# Reading an Acidic Helix: A Nanobody Against PqqD

The target is coenzyme PQQ synthesis protein D (PqqD) from Streptomyces, a small protein that helps make the redox cofactor pyrroloquinoline quinone. The sequence used may be one domain of it.

Target sequence: MLVEPETVALVREDGTLQLESARTGSTYLCGPMGTAIWIALQQHAGHVEPAVEVLAVRWNRNPRWLRADFDTFIGELQDADLVSVVE

The site joins two surfaces. One is helical, running from D69 through T72, F73, G75, E76 and Q78 to D79 and A80, with M33 and G34 from another helix nearby. The other is a strand edge, Y28 and L29, leading into a loop at C30 and G31. Acidic residues (D69, E76, D79, D81) give much of the site a negative character, while M33, F73 and L29 offer greasy surface.

The binder is a nanobody, a single antibody domain that usually grips its target through three loops, CDR1 to CDR3. Numbering is sequential along each chain.

Starting binder sequence: QVQLQESGGGLVQAGGSLRLSCAASRSSTPPSSFNWYRQPPGMQRELVATITYDGSINYADSVKGRFTISRDRARNTVYLQMNSLKPEDTGVYYCNAELSPRFMRNGLNYWGQGTQVTVSS

Predicted complex (target, then binder):
């Protein structure tokens, strides 16, 4: 996963992620789970598998089910033109 | 980003028919609904018809029985069949796609550029 150059990310004081596309001028808010997925992806250079593994251990969750949540969120980010997928 | 392109507008005599098409690009999240809006000259944009992901359909009262919305999933295209056209149906017709993300709190709305429909008396 690669963040588009025009995407501006800010984690707000309440812990929610704000994403802005300078290209479209649109601003998006993510709930707590989407925010955590975003942060895990940034910590692993956009590599989905290591981010899923780390977060699955941290949350004591099944990595297959958590991977589905990652894939869903990444798709939402793609639909909003905030990221691209290269794998 | 979902891109929408309307086609099929034009000039038609009252009582005639037109079929509008809205070609949609693929999205990772399936749209929760596709909508047709129209903007008559000098008036506000108004909802005409809705088709939801599960196939539920709704029409504005002013077009019920005359207009039919349909969807070709294979072509990712939505249609508006307009029969028994009246001069008051004149306006710019817009296609709209709504997406309801699970993890983003904002709904995503995408609009086409519109296609002109003119119904002469």
């Amino acid at each position: 996963m690669l963040v588009e150059p025009e995407t501006v990310a800010l984690v707000r004081e309440d812990g929610t992620l704000q994403l802005e596309s300078a290209r479209t001028g649109s601003t998006y808010l993510c709930g707590p789970m989407g925010t955590a997925i975003w942060i895990a992806l940034q910590q692993h250079a956009g590599h989905v598998e290591p981010a899923v593994e780390v977060l699955a251990v941290r949350w004591n969750r099944n990595p297959r089910w958590l991977r589905a949540d990652f894939d869903t969120f990444i798709g939402e980010l793609q639909d909003a033109d905030l990221v691209s997928v290269v794998e | 980003q979902v891109q929408l392109q309307e086609s099929g507008g034009g000039l038609v005599q009252a009582g005639g028919s037109l079929r509008l098409s809205c070609a949609a690009s693929r999205s990772s999240t399936p749209p929760s609904s596709f909508n047709w809006y129209r903007q008559p000259p000098g008036m506000q944009r108004e909802l005409v018809a809705t088709i939801t992901y599960d196939g539920s359909i709704n029409y504005a009262d002013s077009v019920k029985g005359r207009f039919t919305i349909s969807r070709d999933r294979a072509r990712n295209t939505v249609y508006l069949q307009m029969n028994s056209l009246k001069p008051e149906d004149t306006g710019v017709y817009y296609c709209n796609a709504e997406l309801s993300p699970r993890f983003m709190r904002n709904g995503l709305n995408y609009w086409g550029q519109g296609t002109q429909v003119t119904v002469s008396s």

In the starting model, binder F103 in CDR3 sat among target M33, G34, D69, T72, F73 and E76. Its neighbor R102 formed a salt bridge with target D69, and binder R105 paired backbone to backbone with target L29. CDR1 lay near target G75 and D79. All structures and all effects on binding described here are plausible guesses from a structure prediction model, not laboratory measurements.

Each trial altered the current lead, the best design so far, and its edits were kept only if the prediction improved.

## Trial 1: S to Q at position 27, S to R at 28, L to F at 108

Three edits were made together: S to Q at position 27 and S to R at position 28, both in CDR1, and L to F at position 108 in CDR3. Predicted binding was stronger, and all three were carried forward.

Binder S28 had rested on target G75; R28 also reached Q78, with a hydrogen bond, and formed a salt bridge with D79. Binder L108 had touched target Y28 and A80, and F108 added E76 and D79. Q27, like S27, only grazed D79. A positive side chain facing an acidic one is a likely source of help, but the trial cannot divide the credit among the three.

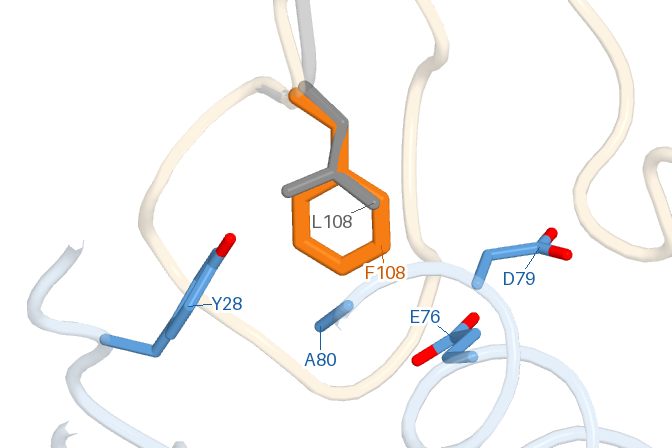
Close-up of L108F near target Y28, E76, D79 and A80, with the old side chain in gray, the new one in orange and the target's residues in blue. The close-ups each come from a single predicted structure, whose polar contacts are dashed; the discussion ignores those that don't recur across predictions.

## Trial 2: R to I at position 28, R to Y at 105, N to T at 106

This trial combined R to I at position 28 in CDR1 with R to Y at position 105 and N to T at position 106 in CDR3. The modelled interface deteriorated badly, and the current lead stayed as it was.

In the lead, binder R28 held target Q78 and D79, R105 lay along L29 and G31, and the N106 side chain hydrogen-bonded to the backbone of L29. The model could not place the triple variant reliably, so there are no new contacts to compare. Isoleucine and tyrosine both remove a positive charge from a largely acidic site, which may have contributed, though the edits cannot be separated here.

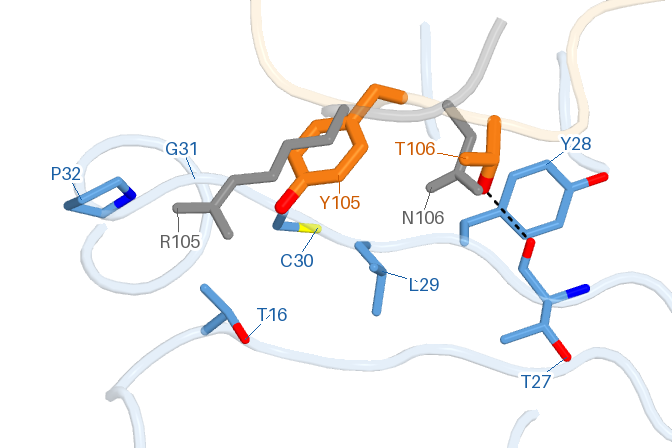
Close-up of R105Y and N106T beside target residues including Y28, L29, C30 and G31.

## Trial 3: R to K at position 105

The single edit was R to K at position 105 in CDR3. It was computed to be unfavorable, and R105 was retained.

Both side chains are long and positively charged, and the backbone pairing with target L29 survived. Binder R105 had lain against L29 and G31; K105 lay against L29 and C30 instead. So small a shift does not clearly explain the loss.

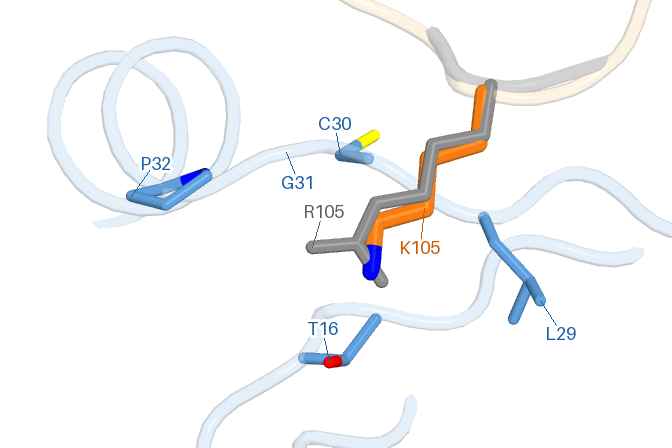
Close-up of R105K near target T16, L29, C30 and G31.

## Trial 4: Y to F at position 110

Here Y became F at position 110, near the end of CDR3. Computed binding went up, and F110 joined the current lead.

The edit removed only a hydroxyl group. With it went a hydrogen bond from the binder's Y110 side chain to the backbone of target D79, leaving F110 just brushing that residue. Binder M104 also lost its contact with F73. The contacts alone would not have suggested a gain; perhaps the hydrogen bond did not repay the cost of burying a polar group.

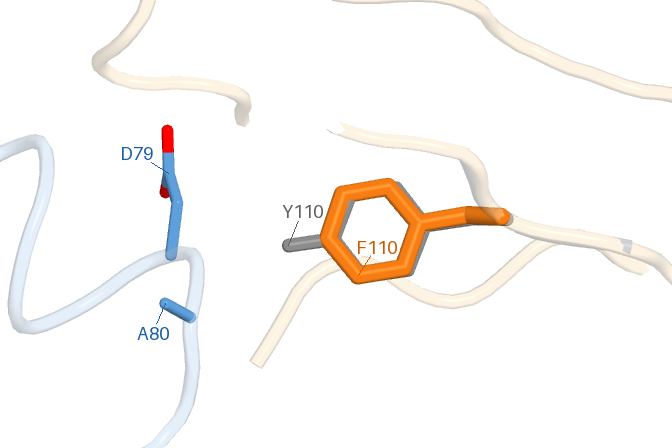
Close-up of Y110F near target D79 and A80.

## Trial 5: Q to D at position 27

The edit was Q to D at position 27 in CDR1. Predicted binding was much weaker, and Q27 stayed.

Binder Q27 had made only slight contact with target D79, and D27 had no lasting contact at all. The disturbance reached its neighbors: Q1 left target D81, V2 left D79, and R28 lost its backbone hydrogen bond to D79. The likely reason is charge, since the edit set a negative side chain close to an aspartate.

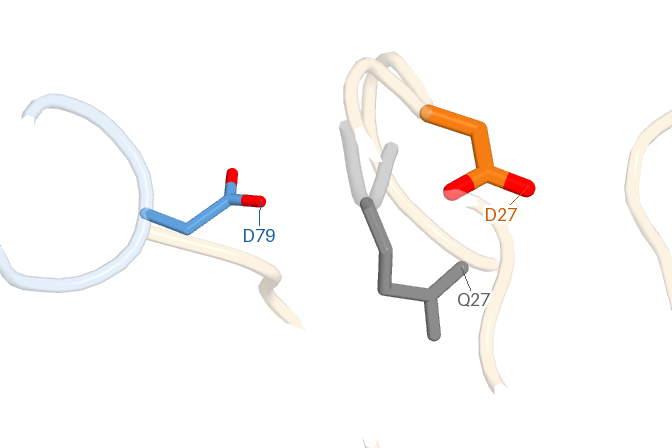
Close-up of Q27D near target D79.

## Trial 6: R to K at position 105

R to K at position 105 was tried again, this time on a lead that carried F110. Predicted binding was essentially unchanged, and with no gain to keep, R105 remained.

The backbone pairing with target L29 held once more. Binder R105 now lay against G31 alone, while K105 touched L29, C30 and G31. Taken with the earlier attempt, this suggests that lysine is tolerable here but offers no advantage; both side chains keep the length and the positive charge.

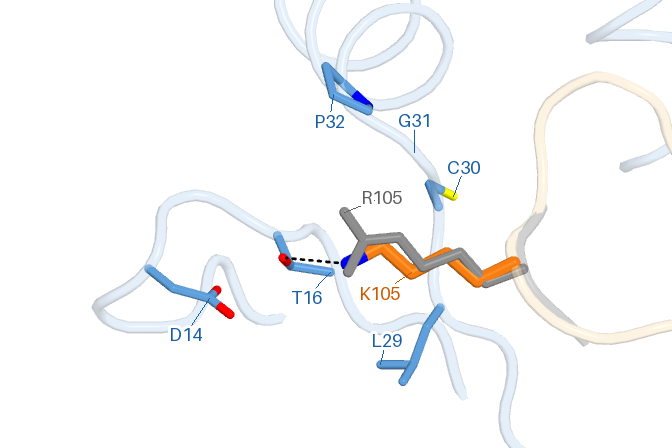
Close-up of R105K in the later lead, near target D14, T16, L29, C30 and G31.

## Trial 7: N to T at position 106

In this trial N became T at position 106 in CDR3. Computed binding held level, and N106 was kept.

The N106 side chain had hydrogen-bonded to the backbone of target T27 and L29 and touched Y28. T106 gave all that up and merely rested on L29. Elsewhere, binder R102 gained contact with T72, M104 a backbone hydrogen bond to E76, and F110 a contact with D79. These small gains may have offset the loss.

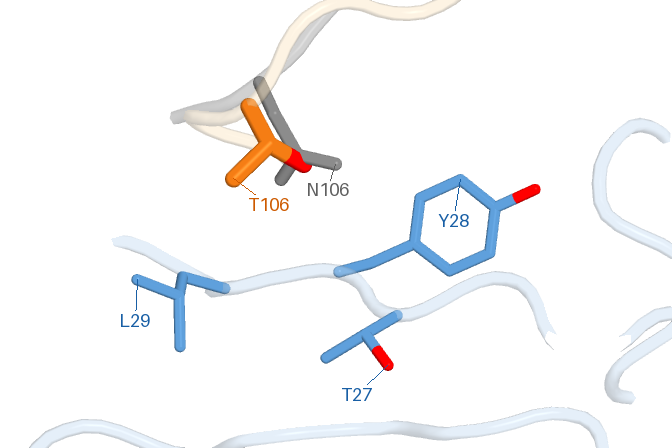
Close-up of N106T near target T27, Y28 and L29.

## Trial 8: P to H at position 101, R to E at 102, M to V at 104

Three neighboring CDR3 residues changed at once: P to H at position 101, R to E at 102 and M to V at 104. The modelled interface was far worse, and none of the edits was adopted.

In the lead, binder P101 lay against target E76, R102 formed a salt bridge with D69, and M104 covered Y28, E76 and L77. The variant had no trustworthy placement. Reversing the charge at 102 would set glutamate against aspartate, a probable source of repulsion, but the other two edits may share the blame.

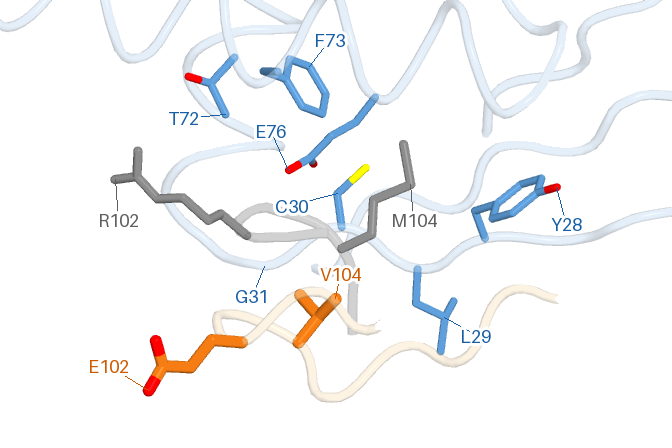
Close-up of R102E and M104V, with the variant laid onto the earlier design's pose, near target Y28, T72, F73 and E76.

## Trial 9: P to N at position 101

Only position 101 in CDR3 was edited, from P to N. Predicted binding was sharply reduced, and P101 stayed in place.

Binder P101 had a single modest contact, with target E76, yet the asparagine variant could not be positioned with any certainty. Asparagine is more polar than proline, which may suit this spot poorly, but one lost contact does not account for so large a drop.

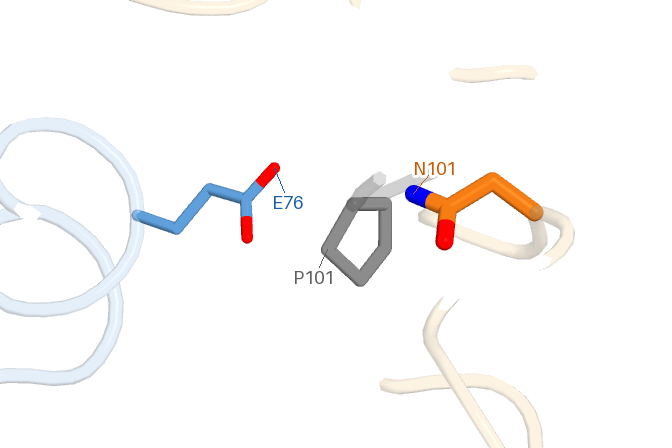
Close-up of P101N, with the variant laid onto the earlier design's pose, near target E76.

## Trial 10: R to H at position 28

The edit was R to H at position 28 in CDR1. Predicted binding was about the same, so the lead kept R28.

H28 gave up the salt bridge with target D79 and the hydrogen bond to Q78. It still lay against G75, Q78 and D79, kept its backbone hydrogen bond to D79, and left binder T29 touching E76. Histidine is large enough to cover the same patch, which may be why the lost salt bridge cost so little.

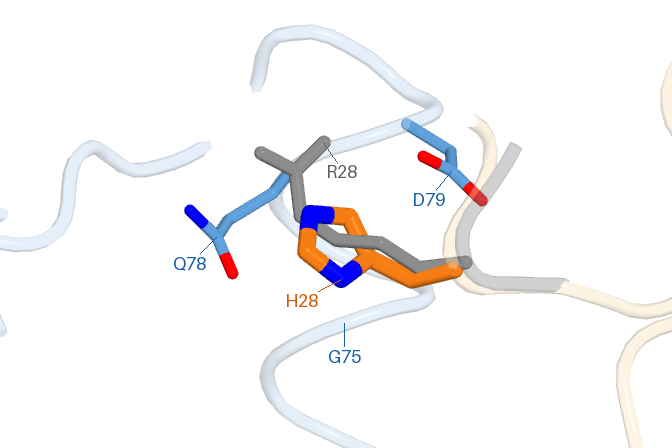
Close-up of R28H near target G75, Q78 and D79.

## Trial 11: R to N at position 105

Position 105 in CDR3 was changed from R to N. The edit was computed to be unfavorable, and R105 was retained.

The backbone pairing with target L29 persisted, and the side chain's contact moved from G31 to L29. What disappeared was length and positive charge. Since lysine, which has both, had fared no worse than level in this same lead, their loss is a reasonable explanation.

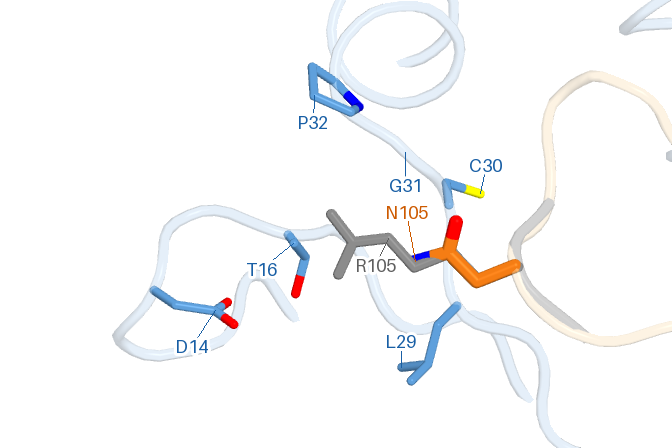
Close-up of R105N near target D14, T16, L29, C30 and G31.

## Trial 12: L to T at position 99, F to W at 103, N to D at 106

This trial joined three CDR3 edits: L to T at position 99, F to W at 103 and N to D at 106. Computed binding went down steeply, and the lead was left untouched.

Binder F103 was the most deeply engaged residue, surrounded by target M33, G34, D69, T72, F73 and E76 and tied through its backbone to G31 and E76. L99 only skimmed D79, and N106 held the backbone of T27 and L29. The model settled on no dependable arrangement for the variant. Tryptophan may simply be too large for the space phenylalanine filled, though three edits at once leave that unproven.

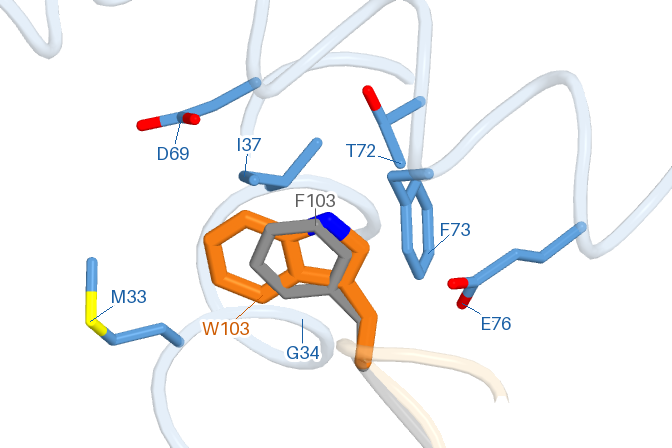
Close-up of F103W among target M33, G34, D69, T72, F73 and E76.

## Trial 13: N to W at position 106

N became W at position 106 in CDR3. Predicted binding was weaker, and N106 was kept.

W106 lost the side-chain hydrogen bonds to the backbone of target T27 and L29, along with the contact to Y28, and lay only on L29. Binder F108 also lost its contact with D79. Threonine had lost the same hydrogen bonds without penalty, so tryptophan's bulk is the likelier problem.

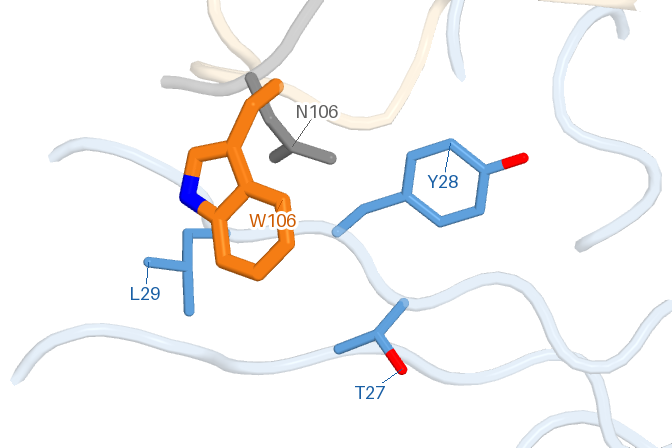
Close-up of N106W near target T27, Y28 and L29.

## Trial 14: F to M at position 108

At position 108 in CDR3, F was replaced by M. The prediction barely moved, and F108 stayed.

M108 kept contact with target Y28, D79 and A80 but lost E76. Binder R102 gained T72, and M104 gained a backbone hydrogen bond to E76. Methionine is also sizeable and nonpolar, which probably explains why it could stand in for phenylalanine.

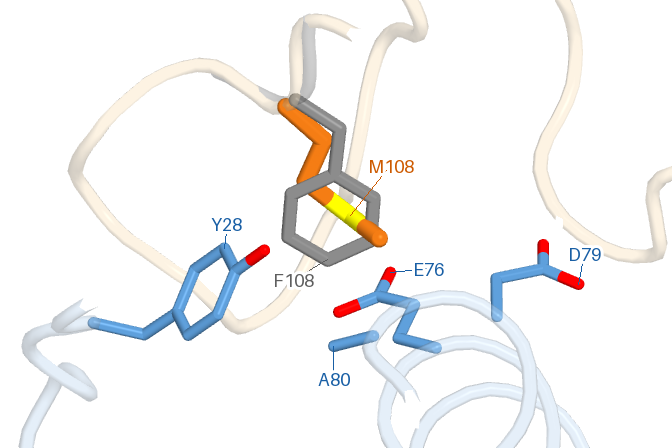
Close-up of F108M near target Y28, E76, D79 and A80.

## Trial 15: R to E at position 28, T to I at 29, N to G at 106

Two CDR1 edits, R to E at position 28 and T to I at 29, were paired with N to G at 106 in CDR3. Predicted binding fell heavily, and all three were dropped.

E28 still lay against target G75, Q78 and D79, but without the salt bridge. I29 kept its backbone hydrogen bond to D79 and lost the other one T29 had made there. G106 scarcely met the target. Glutamate beside D79 puts like charges together, a plausible cause that this combination cannot isolate.

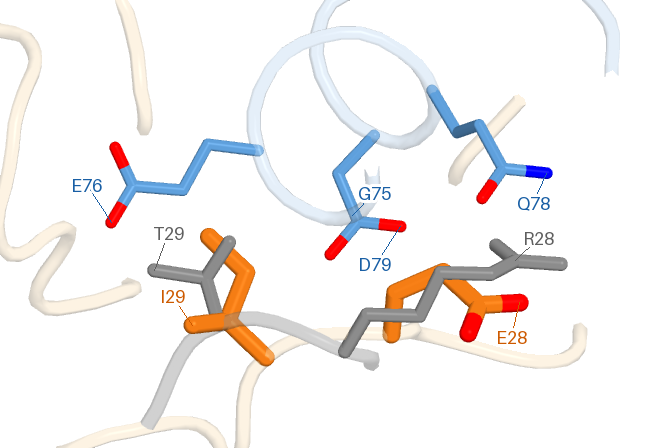
Close-up of R28E and T29I near target G75, E76, Q78 and D79.

## Trial 16: L to M at position 99, N to S at 106, F to Q at 108

The edits were L to M at position 99, N to S at 106 and F to Q at 108, all in CDR3. The modelled interface collapsed, and the lead did not change.

Binder F108 had covered target Y28, E76, D79 and A80, and N106 had held the backbone of T27 and L29, while L99 made little contact. No new position could be assigned confidently. Replacing a greasy ring with polar glutamine is a likely contributor, but not an isolated one.

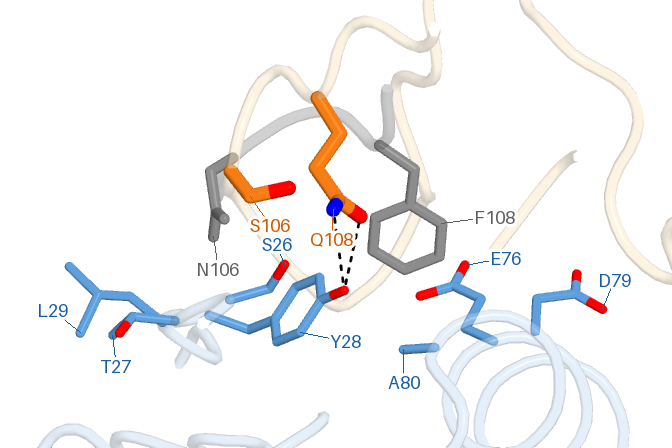
Close-up of F108Q and N106S near target T27, Y28, L29, E76, D79 and A80.

## Trial 17: F to Y at position 108

F was changed to Y at position 108 in CDR3. Predicted binding was reduced, and F108 remained.

Y108 gained a side-chain hydrogen bond to the backbone of target E76 and kept Y28, E76 and A80, but lost D79. Binder F110 picked up D79 and A80. More contacts did not mean a better prediction; the added polar hydroxyl may have cost more than its hydrogen bond returned.

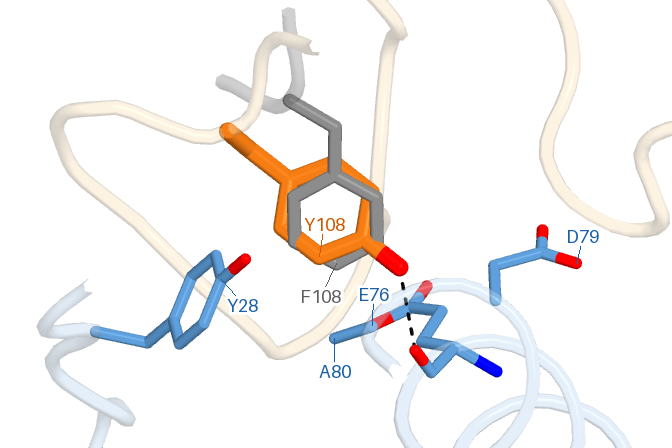
Close-up of F108Y near target Y28, E76, D79 and A80.

## Trial 18: R to T at position 28

The edit was R to T at position 28 in CDR1. It was computed to be unfavorable, so R28 was retained.

T28 still touched target G75 and formed a hydrogen bond with D79, but it lost Q78, the salt bridge and the backbone hydrogen bond to D79. Histidine had held more of this patch without loss, so threonine's small size is a likely reason.

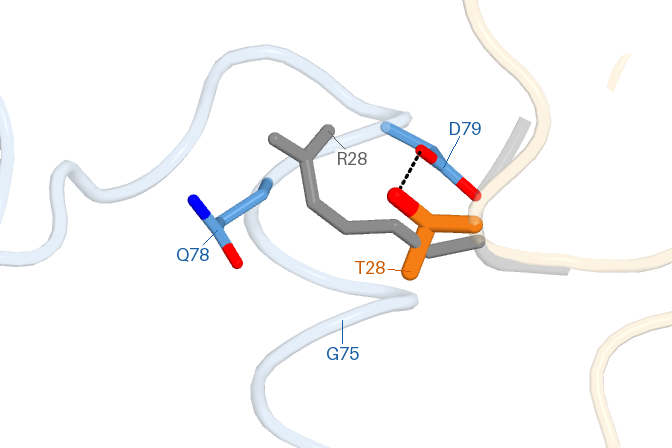
Close-up of R28T near target G75, Q78 and D79.

## Trial 19: N to D at position 106

N became D at position 106 in CDR3, this time alone. Predicted binding was improved, and D106 was carried forward.

The contacts do not explain this. D106 had no steady hold on the target, having lost the hydrogen bonds to the backbone of T27 and L29. Binder M104 left Y28, E76 and L77 for C30, while R105 gained T16. The result does suggest that D106 was not what spoiled the earlier combination with T99 and W103.

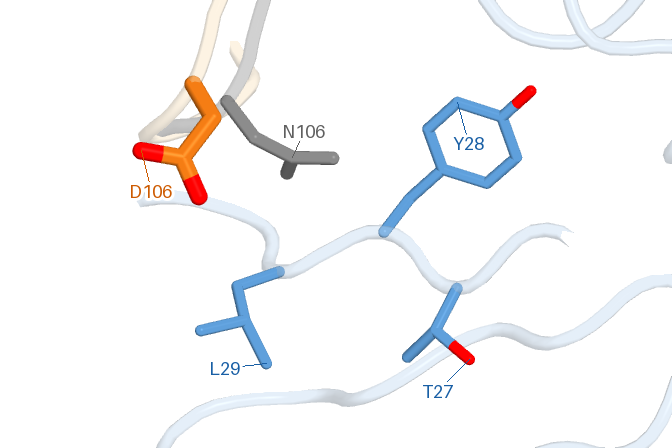
Close-up of N106D near target T27, Y28 and L29.

## The best design

The last lead was the best overall, and its predicted binding was far stronger than the starting design's. It carried Q27, R28, D106, F108 and F110.

Final binder sequence: QVQLQESGGGLVQAGGSLRLSCAASRQRTPPSSFNWYRQPPGMQRELVATITYDGSINYADSVKGRFTISRDRARNTVYLQMNSLKPEDTGVYYCNAELSPRFMRDGFNFWGQGTQVTVSS

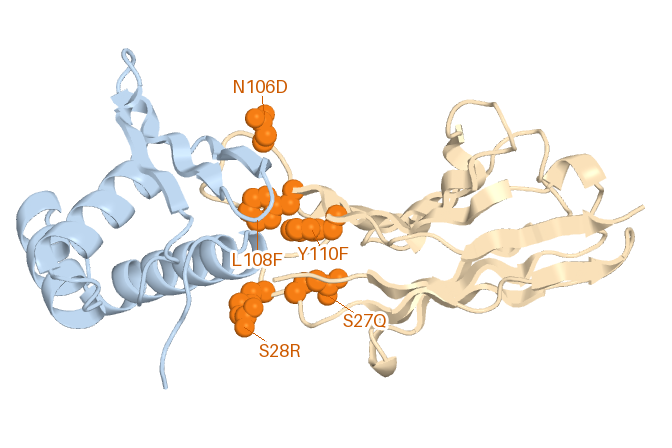
The whole final complex, with the target in pale blue, the binder in pale orange and the side chains that differ from the start as orange spheres.

## What this target wants from a binder

The predictions favor a greasy CDR3 core flanked by positive charge. F103 is the center of the modelled interface and is best left as phenylalanine; tryptophan was tried only in a failed combination. At 108, a sizeable nonpolar side chain is favored: phenylalanine and methionine were level, tyrosine was worse, and glutamine failed in company. At 110, phenylalanine was preferred to tyrosine.

Around the acidic residues, positive or neutral side chains look safest. R102 faces D69, and its reversal to glutamate failed alongside two other edits. At 28, arginine or histidine can cover G75, Q78 and D79; threonine was worse, and isoleucine and glutamate appeared only in failed combinations. At 27, aspartate is to be avoided, while glutamine's own benefit was never isolated. At 105, a long positive side chain is favored, arginine being the safer choice over lysine, and asparagine was worse.

P101 is best kept, since asparagine alone was very damaging. Position 106 needs no direct contact: aspartate was best, threonine matched asparagine, and tryptophan was worse. The roles of L99, T29 and M104 remain open, because they were changed only in groups.

The broader lesson is that counting contacts is not enough. Two edits that gave up hydrogen bonds, Y110F and N106D, were predicted to help, and one that gained a hydrogen bond, F108Y, was predicted to hurt.